# Shaping a nanobody against a calmodulin-dependent protein kinase

A cysteine sits on one of the helices of this binding site, with tyrosines and polar amides for neighbours. The target is a calmodulin-dependent protein kinase from Gigaspora margarita, possibly just one domain of it, and the binder is a 115-residue nanobody. Every structure and outcome here is a prediction, with no binding measurement behind it.

Target sequence: MFNKELLSDVSNDNILRLLYHASIDLEDSEEINEIGCYYQNGIGIEKDEHKAFIHYLKSSEMGSSKGTFQVGYCYENGIDVKKDEAMAFTYYQKSANMGNSKGTFQVGYCFENGIGTKKDEQKAFIYYQQSAEMVSRVG

Starting nanobody: EVQLVESGGGLVQAGESLRLSCAASGSLIGFNNAGWYRQPPGKQREGVAAIMFYGSELYAESVKGRFAISKANAKNTVYLQMNSLRPEDTAVYYCKVSKRGRDYWGQGTQVTVSS

Predicted complex (target, then binder):
Amino acid sequence: MFNKELLSDVSNDNILRLLYHASIDLEDSEEINEIGCYYQNGIGIEKDEHKAFIHYLKSSEMGSSKGTFQVGYCYENGIDVKKDEAMAFTYYQKSANMGNSKGTFQVGYCFENGIGTKKDEQKAFIYYQQSAEMVSRVG
Amino acid sequence: EVQLVESGGGLVQAGESLRLSCAASGSLIGFNNAGWYRQPPGKQREGVAAIMFYGSELYAESVKGRFAISKANAKNTVYLQMNSLRPEDTAVYYCKVSKRGRDYWGQGTQVTVSS
């Protein structure tokens, strides 16, 4: 019902194509994450933080490190859910363990600032160094 | 005390290019997501492009392939490269950045594309 009404009322081809692809290919966690991003930012569709979070959570459950990171971001900032720094830290760690460089950086940030964990500058430095190494190997 | 400054707008002819810049300063240094939004004459503001802090780029269909969003982290600046401009791209363009779950808007820059 929602997808049907959305298809009839929305003229944004990008989001419509993503919704069709995600509905057909339930194994594409990155497309589901991208749909969340469109909802979060209101690009070509009306901003909807609840739909953004639902898509991020589903993407994360399907093994997307980007989706996992986004769930952590939602908990850190109270997007669609009550702000919960412990939960944010848990999801950022999960994203980092999946090899996501932004998740790794954000774990360092959490240690530096005591977000969802005890402040620990030595661990922060280690995670920042790991994140920087991940980015420098791109090439 | 402010905080987002857009620049690069102006009057151009159809088919020409412009590059918009949005520089963050002060408390907005280290923003997460950023985007460009536009308000055409007599119409509601619409999202044009956004960049997630992990680098993914989002585009409205009407600008895909013609516009490119980018970010210079060292300069805390977001850009919108607008190629092959059309009269329907005429609008006030606004930069938006997100930090700690809050959105912050620039003052807007006028882009006018004459036929």

Residues are numbered sequentially along each chain, not by an antibody scheme. Of the nanobody's three binding loops, CDR1 starts out against target Tyr73, CDR2 lies across target Cys37, Ile43 and Phe69, and CDR3 reaches target Lys47, Asn77 and Tyr109. Every replacement is made in the nanobody, and each design is compared with the working design, the best one so far.

## Design 1

Changing tyrosine 54 to tryptophan in CDR2 and arginine 100 to glycine in CDR3 gives a design that ranks higher. Binder Tyr54 hydrogen-bonds to target Asn33 and rests against Lys66, Phe69, Gln70 and Lys102. Tryptophan gives up the bond and Lys66, keeps the other three and adds Cys37. Binder Gly100 loses the arginine's hydrogen bond to target Tyr109 and only grazes Asn77.

The broader ring may cover this patch better, but either replacement could be responsible. Both enter the working design.

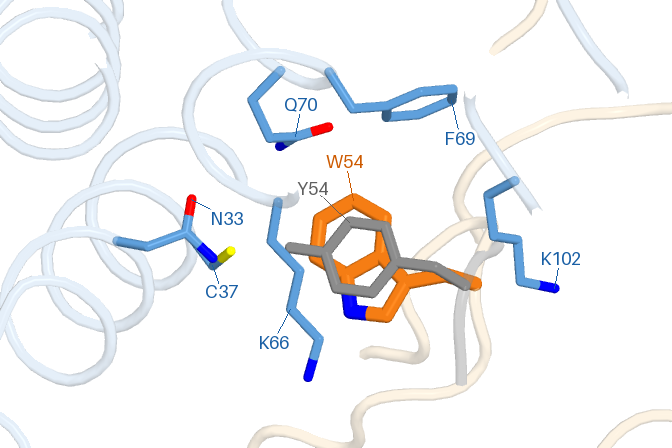
Tyrosine 54 to tryptophan, with the old side chain gray, the new one orange, and target Asn33, Cys37, Lys66, Phe69, Gln70 and Lys102 blue. Throughout, dashed lines are the polar contacts of just the one model drawn; the text counts only contacts that most of the models share.

## Design 2

With asparagine 33 to glycine in CDR1, the design ranks far lower. The asparagine only brushes target Gln40, Asn41 and Tyr73, yet without it no reliable binding arrangement emerges. Such light contacts hardly explain the drop; the side chain may help hold the loop in shape.

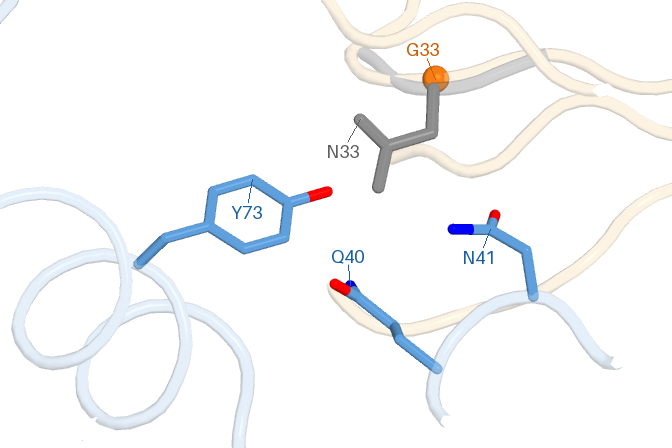
Asparagine 33 to glycine, overlaid on the earlier pose beside target Gln40, Asn41 and Tyr73.

## Design 3

Replacing isoleucine 29 with serine in CDR1 ranks higher. Neither side chain touches the target consistently, so the effect seems indirect. Nearby, binder Phe31 settles against target Phe105 and Gln106. Meanwhile binder Trp54 leaves target Phe69, binder Leu58 leaves target Asn41, and binder Gly101 loses its backbone hydrogen bond to target Asn77.

A small polar residue may let the loop sit differently. Ser29 is carried forward.

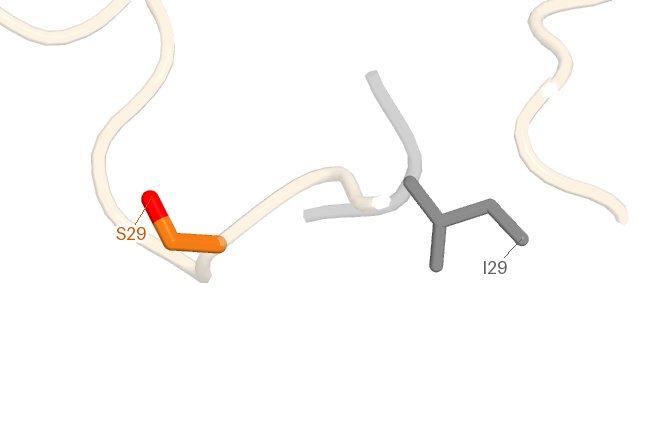
Isoleucine 29 to serine, with the old binder overlaid on the new pose and no target residue near enough to draw.

## Design 4

Leucine 58 to glutamate in CDR2, together with serine 98 to glycine in CDR3, ranks far lower. The complex can no longer be modelled with confidence. Binder Leu58 lies on target Cys37, Tyr38 and Ile43, a largely nonpolar patch where a carboxylate would probably shed water with little in return. Binder Ser98 only skims target Tyr73, but its replacement could also be the cause.

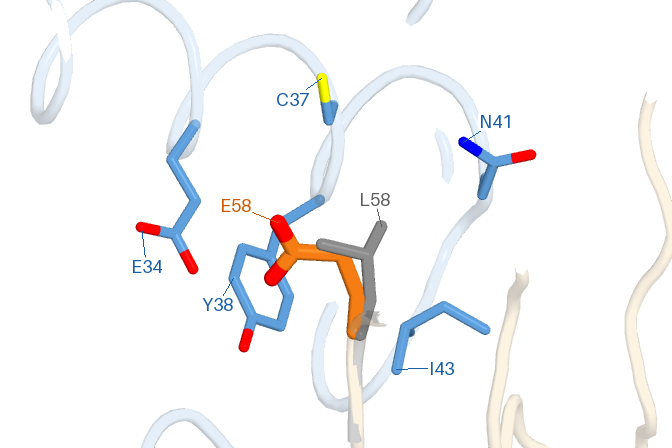
Leucine 58 to glutamate, overlaid on the earlier pose with target Glu34, Cys37, Tyr38, Asn41 and Ile43.

## Design 5

The pairing of methionine 52 to leucine in CDR2 with serine 98 to asparagine ranks far lower. No dependable pose is found. Binder Met52 rests on target Cys37, and branched leucine may fit there less easily than flexible methionine. However, the serine beside target Tyr73 changes too, so the two effects cannot be separated.

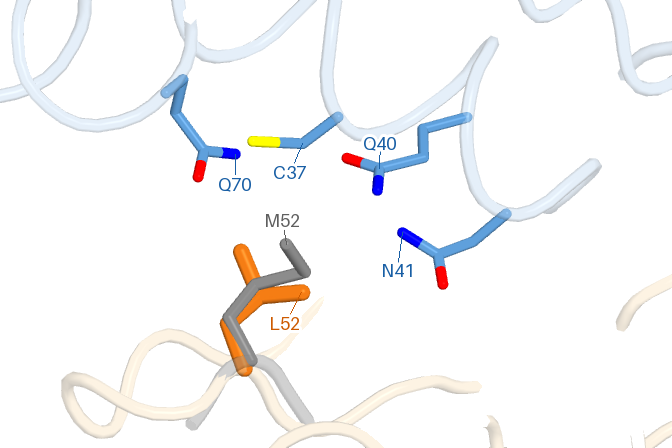
Methionine 52 to leucine, overlaid on the earlier pose with target Cys37, Gln40, Asn41 and Gln70.

## Design 6

Taking tryptophan 54 to leucine sends the design far lower in rank. In the working design, the ring spans target Cys37, Gln70 and Lys102; with leucine, the nanobody's placement becomes uncertain. Tyrosine and tryptophan both support a pose, which suggests that this position needs a broad aromatic face and that hydrophobicity alone is not enough.

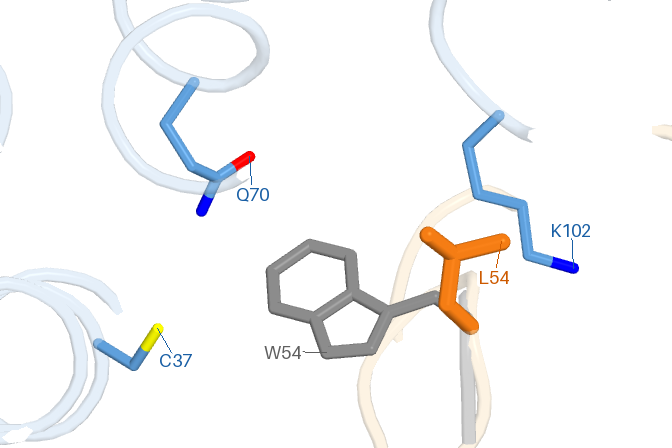
Tryptophan 54 to leucine, overlaid on the earlier pose with target Cys37, Gln70 and Lys102.

## Design 7

On changing leucine 58 to tyrosine, the design ranks lower. The tyrosine keeps leucine's contacts with target Cys37, Tyr38 and Ile43 and adds Glu34. Across the interface, however, binder Phe31 comes away from target Phe105 and Gln106. The bulkier ring may shift the whole nanobody, so an extra local contact need not be a gain.

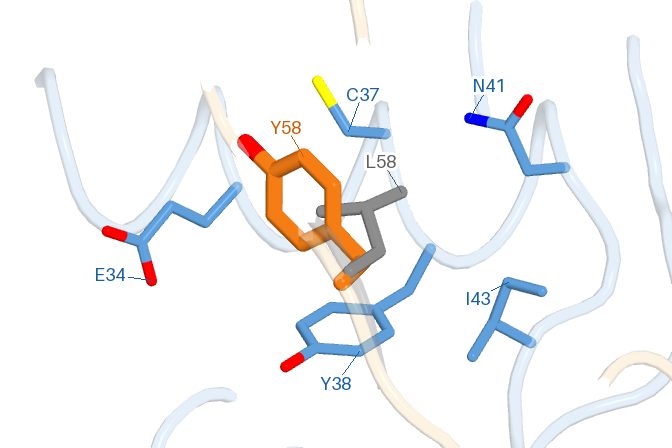
Leucine 58 to tyrosine, with target Glu34, Cys37, Tyr38, Asn41 and Ile43.

## Design 8

Serine 98 to isoleucine, made alone, ranks far lower. The serine's faint contact with target Tyr73 does little to explain why no convincing complex remains. Its small size and hydroxyl may suit the local shape of CDR3. Since one replacement here can undo the pose, the changes at this position in designs 4 and 5 might account for those results too.

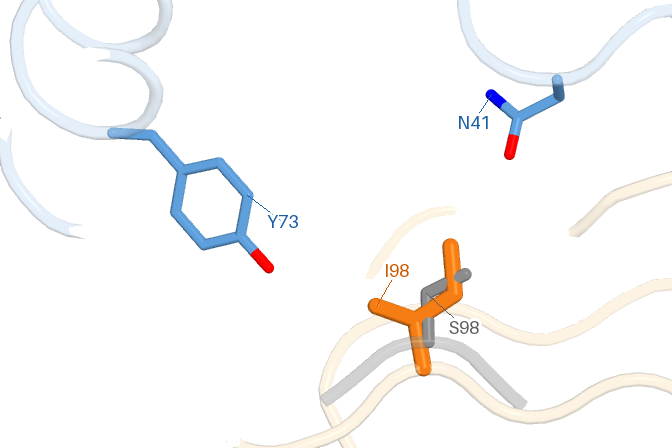
Serine 98 to isoleucine, overlaid on the earlier pose with target Asn41 and Tyr73.

## Design 9

Methionine 52 to leucine returns, now with serine 98 to threonine, and the design ranks far lower. The prediction settles on no trustworthy pose, so new contacts with target Cys37 or Tyr73 cannot be read. Threonine keeps a hydroxyl but adds a methyl branch. Either that branch or the leucine may fit poorly.

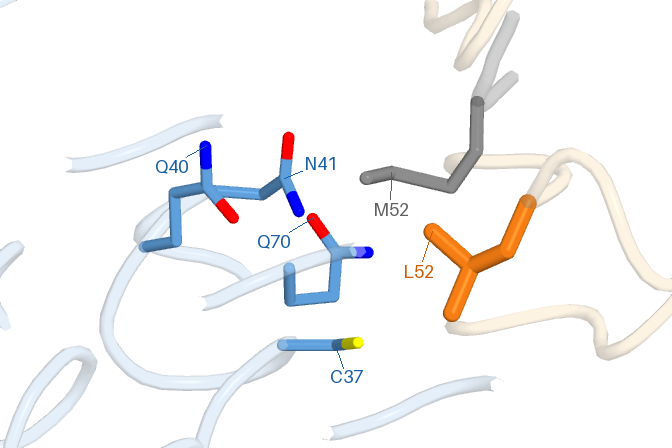
Methionine 52 to leucine, with target Cys37, Gln40, Asn41 and Gln70.

## Design 10

A design carrying asparagine 33 to tyrosine ranks far lower. The asparagine lightly meets target Gln40 and Asn41, while the tyrosine variant has no well-defined placement. With both glycine and a large ring disfavored, this spot appears to suit a compact polar side chain among the target's amides.

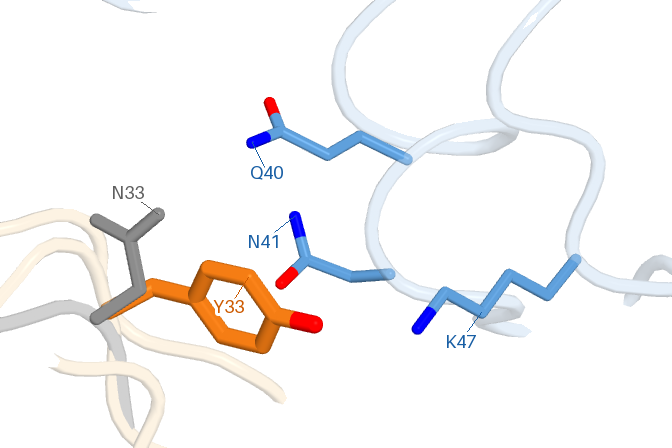
Asparagine 33 to tyrosine, overlaid on the earlier pose with target Gln40, Asn41 and Lys47.

## Design 11

Glycine 30 to arginine in CDR1 lifts the design far higher in rank. Glycine makes no lasting contact, and arginine only grazes target Lys102, Phe105 and Tyr109. The clearer change is at binder Asn32, which gains hydrogen bonds to target Gln40 and Gln70 and packs against Tyr73. Binder Phe31 loses target Phe105 and Gln106, so those contacts seem dispensable.

Replacing a flexible glycine may steady the loop where Asn32 can pair its amide with the target's. Arg30 joins the working design.

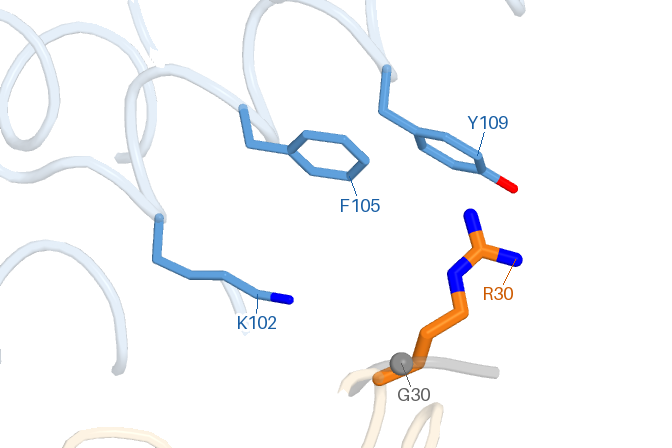
Glycine 30 to arginine, with target Lys102, Phe105 and Tyr109.

## Design 12

Combining asparagine 32 to valine in CDR1 with lysine 99 to isoleucine in CDR3 ranks far lower. Binder Val32 still leans on target Tyr73, but its nonpolar side chain cannot hydrogen-bond to Gln40 or Gln70. Binder position 99 skims target Tyr73 both before and after. The lost bonds are the likelier cause, although neither replacement is tested alone.

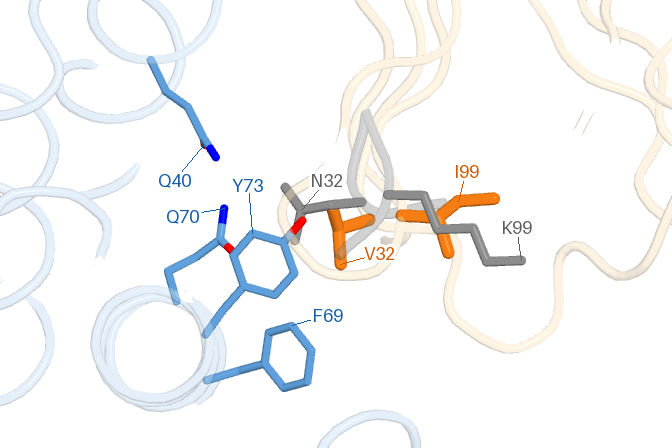
Asparagine 32 to valine and lysine 99 to isoleucine, with target Gln40, Phe69, Gln70 and Tyr73.

## Design 13

When alanine 50 to serine in CDR2 accompanies aspartate 103 to isoleucine in CDR3, the design ranks far lower. It yields no credible pose. Binder Ala50 fits against target Asn41 and Ile43, where a hydroxyl may be unwelcome. Binder Asp103 forms a salt bridge with target Lys47, which isoleucine cannot do. Either change could matter.

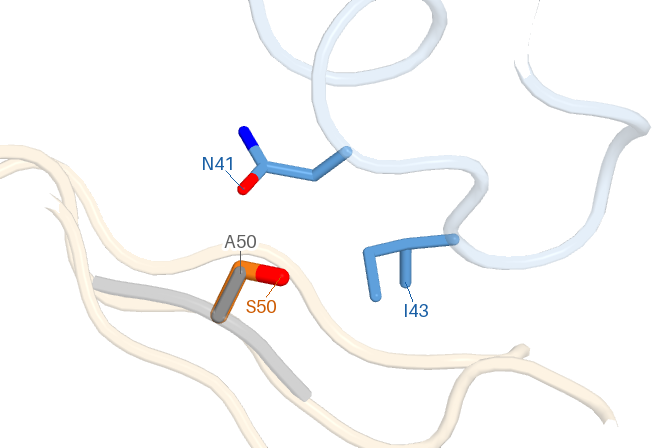
Alanine 50 to serine, overlaid on the earlier pose with target Asn41 and Ile43.

## Design 14

Arginine 30 to tyrosine with asparagine 32 to alanine ranks far lower. Binder Tyr30 packs against target Phe105, and binder Phe31 regains target Gln106. Binder Ala32, however, loses both hydrogen bonds and the contact with target Tyr73. As in design 12, the drop coincides with removing this amide, though the loss of arginine may contribute.

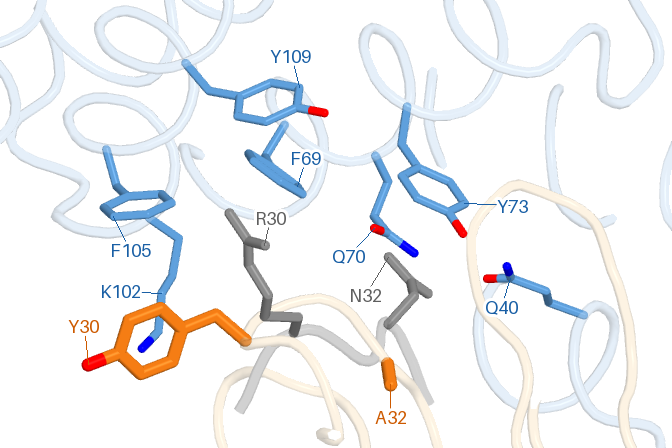
Arginine 30 to tyrosine and asparagine 32 to alanine, with target Gln40, Gln70, Tyr73 and Phe105 among those drawn.

## Design 15

Two CDR3 replacements, serine 98 to leucine and glycine 100 to leucine, leave the design ranking far lower. Both original residues sit lightly by target Tyr73, and the glycine also grazes target Asn77. No secure pose survives. Arginine is accommodated at position 100 in the starting nanobody, whereas every design lacking Ser98 fares badly, so suspicion falls more on position 98.

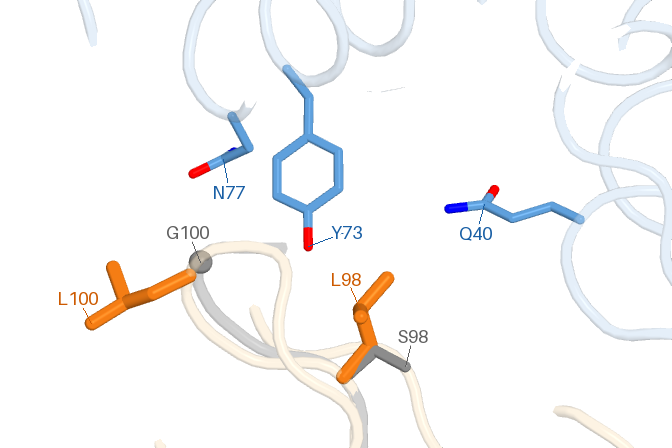
Serine 98 to leucine and glycine 100 to leucine, overlaid on the earlier pose with target Gln40, Tyr73 and Asn77.

## What the predictions favor

The best overall is design 11, which carries Ser29, Arg30, Trp54 and Gly100. It ranks far higher than the starting nanobody, and its interface is predicted with confidence.

Final nanobody: EVQLVESGGGLVQAGESLRLSCAASGSLSRFNNAGWYRQPPGKQREGVAAIMFWGSELYAESVKGRFAISKANAKNTVYLQMNSLRPEDTAVYYCKVSKGGRDYWGQGTQVTVSS

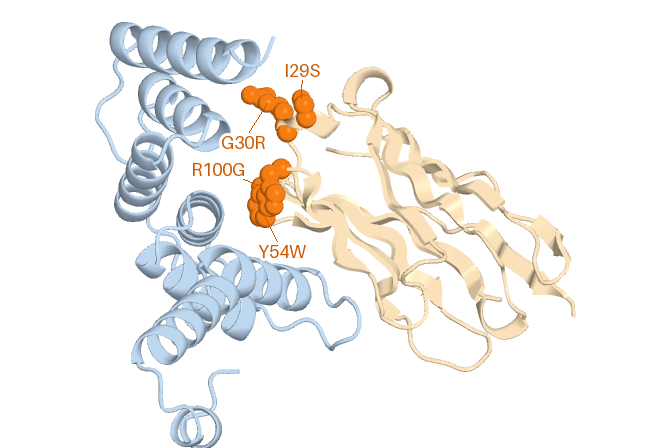
The whole final complex, with the target pale blue, the binder pale orange and the side chains that differ from the start as orange spheres.

At the target's polar cluster, the predictions favor compact amides. In the final model, binder Asn32 hydrogen-bonds to target Gln40 and Gln70 while resting on Tyr73, and binder Asn33 bonds to target Asn41. Arginine at binder position 30 and serine at 29 seem to help indirectly, through the shape of CDR1.

Around target Cys37, they favor a broad aromatic at binder position 54 and a medium-sized nonpolar residue at 58, alongside Met52. Binder Phe53, never varied, covers target Phe69 and Lys102. Binder Ala50 and the framework's Tyr37 meet target Asn41 and Ile43, and binder Asp103 supplies a negative charge for target Lys47.

The single replacements to avoid are glycine or tyrosine at binder position 33, leucine at 54, tyrosine at 58 and isoleucine at 98. Paired replacements also caution, less firmly, against removing the amide at 32, charging position 58, or altering Ala50, Met52 or Asp103. Ser98 is best kept, however little of the target it touches.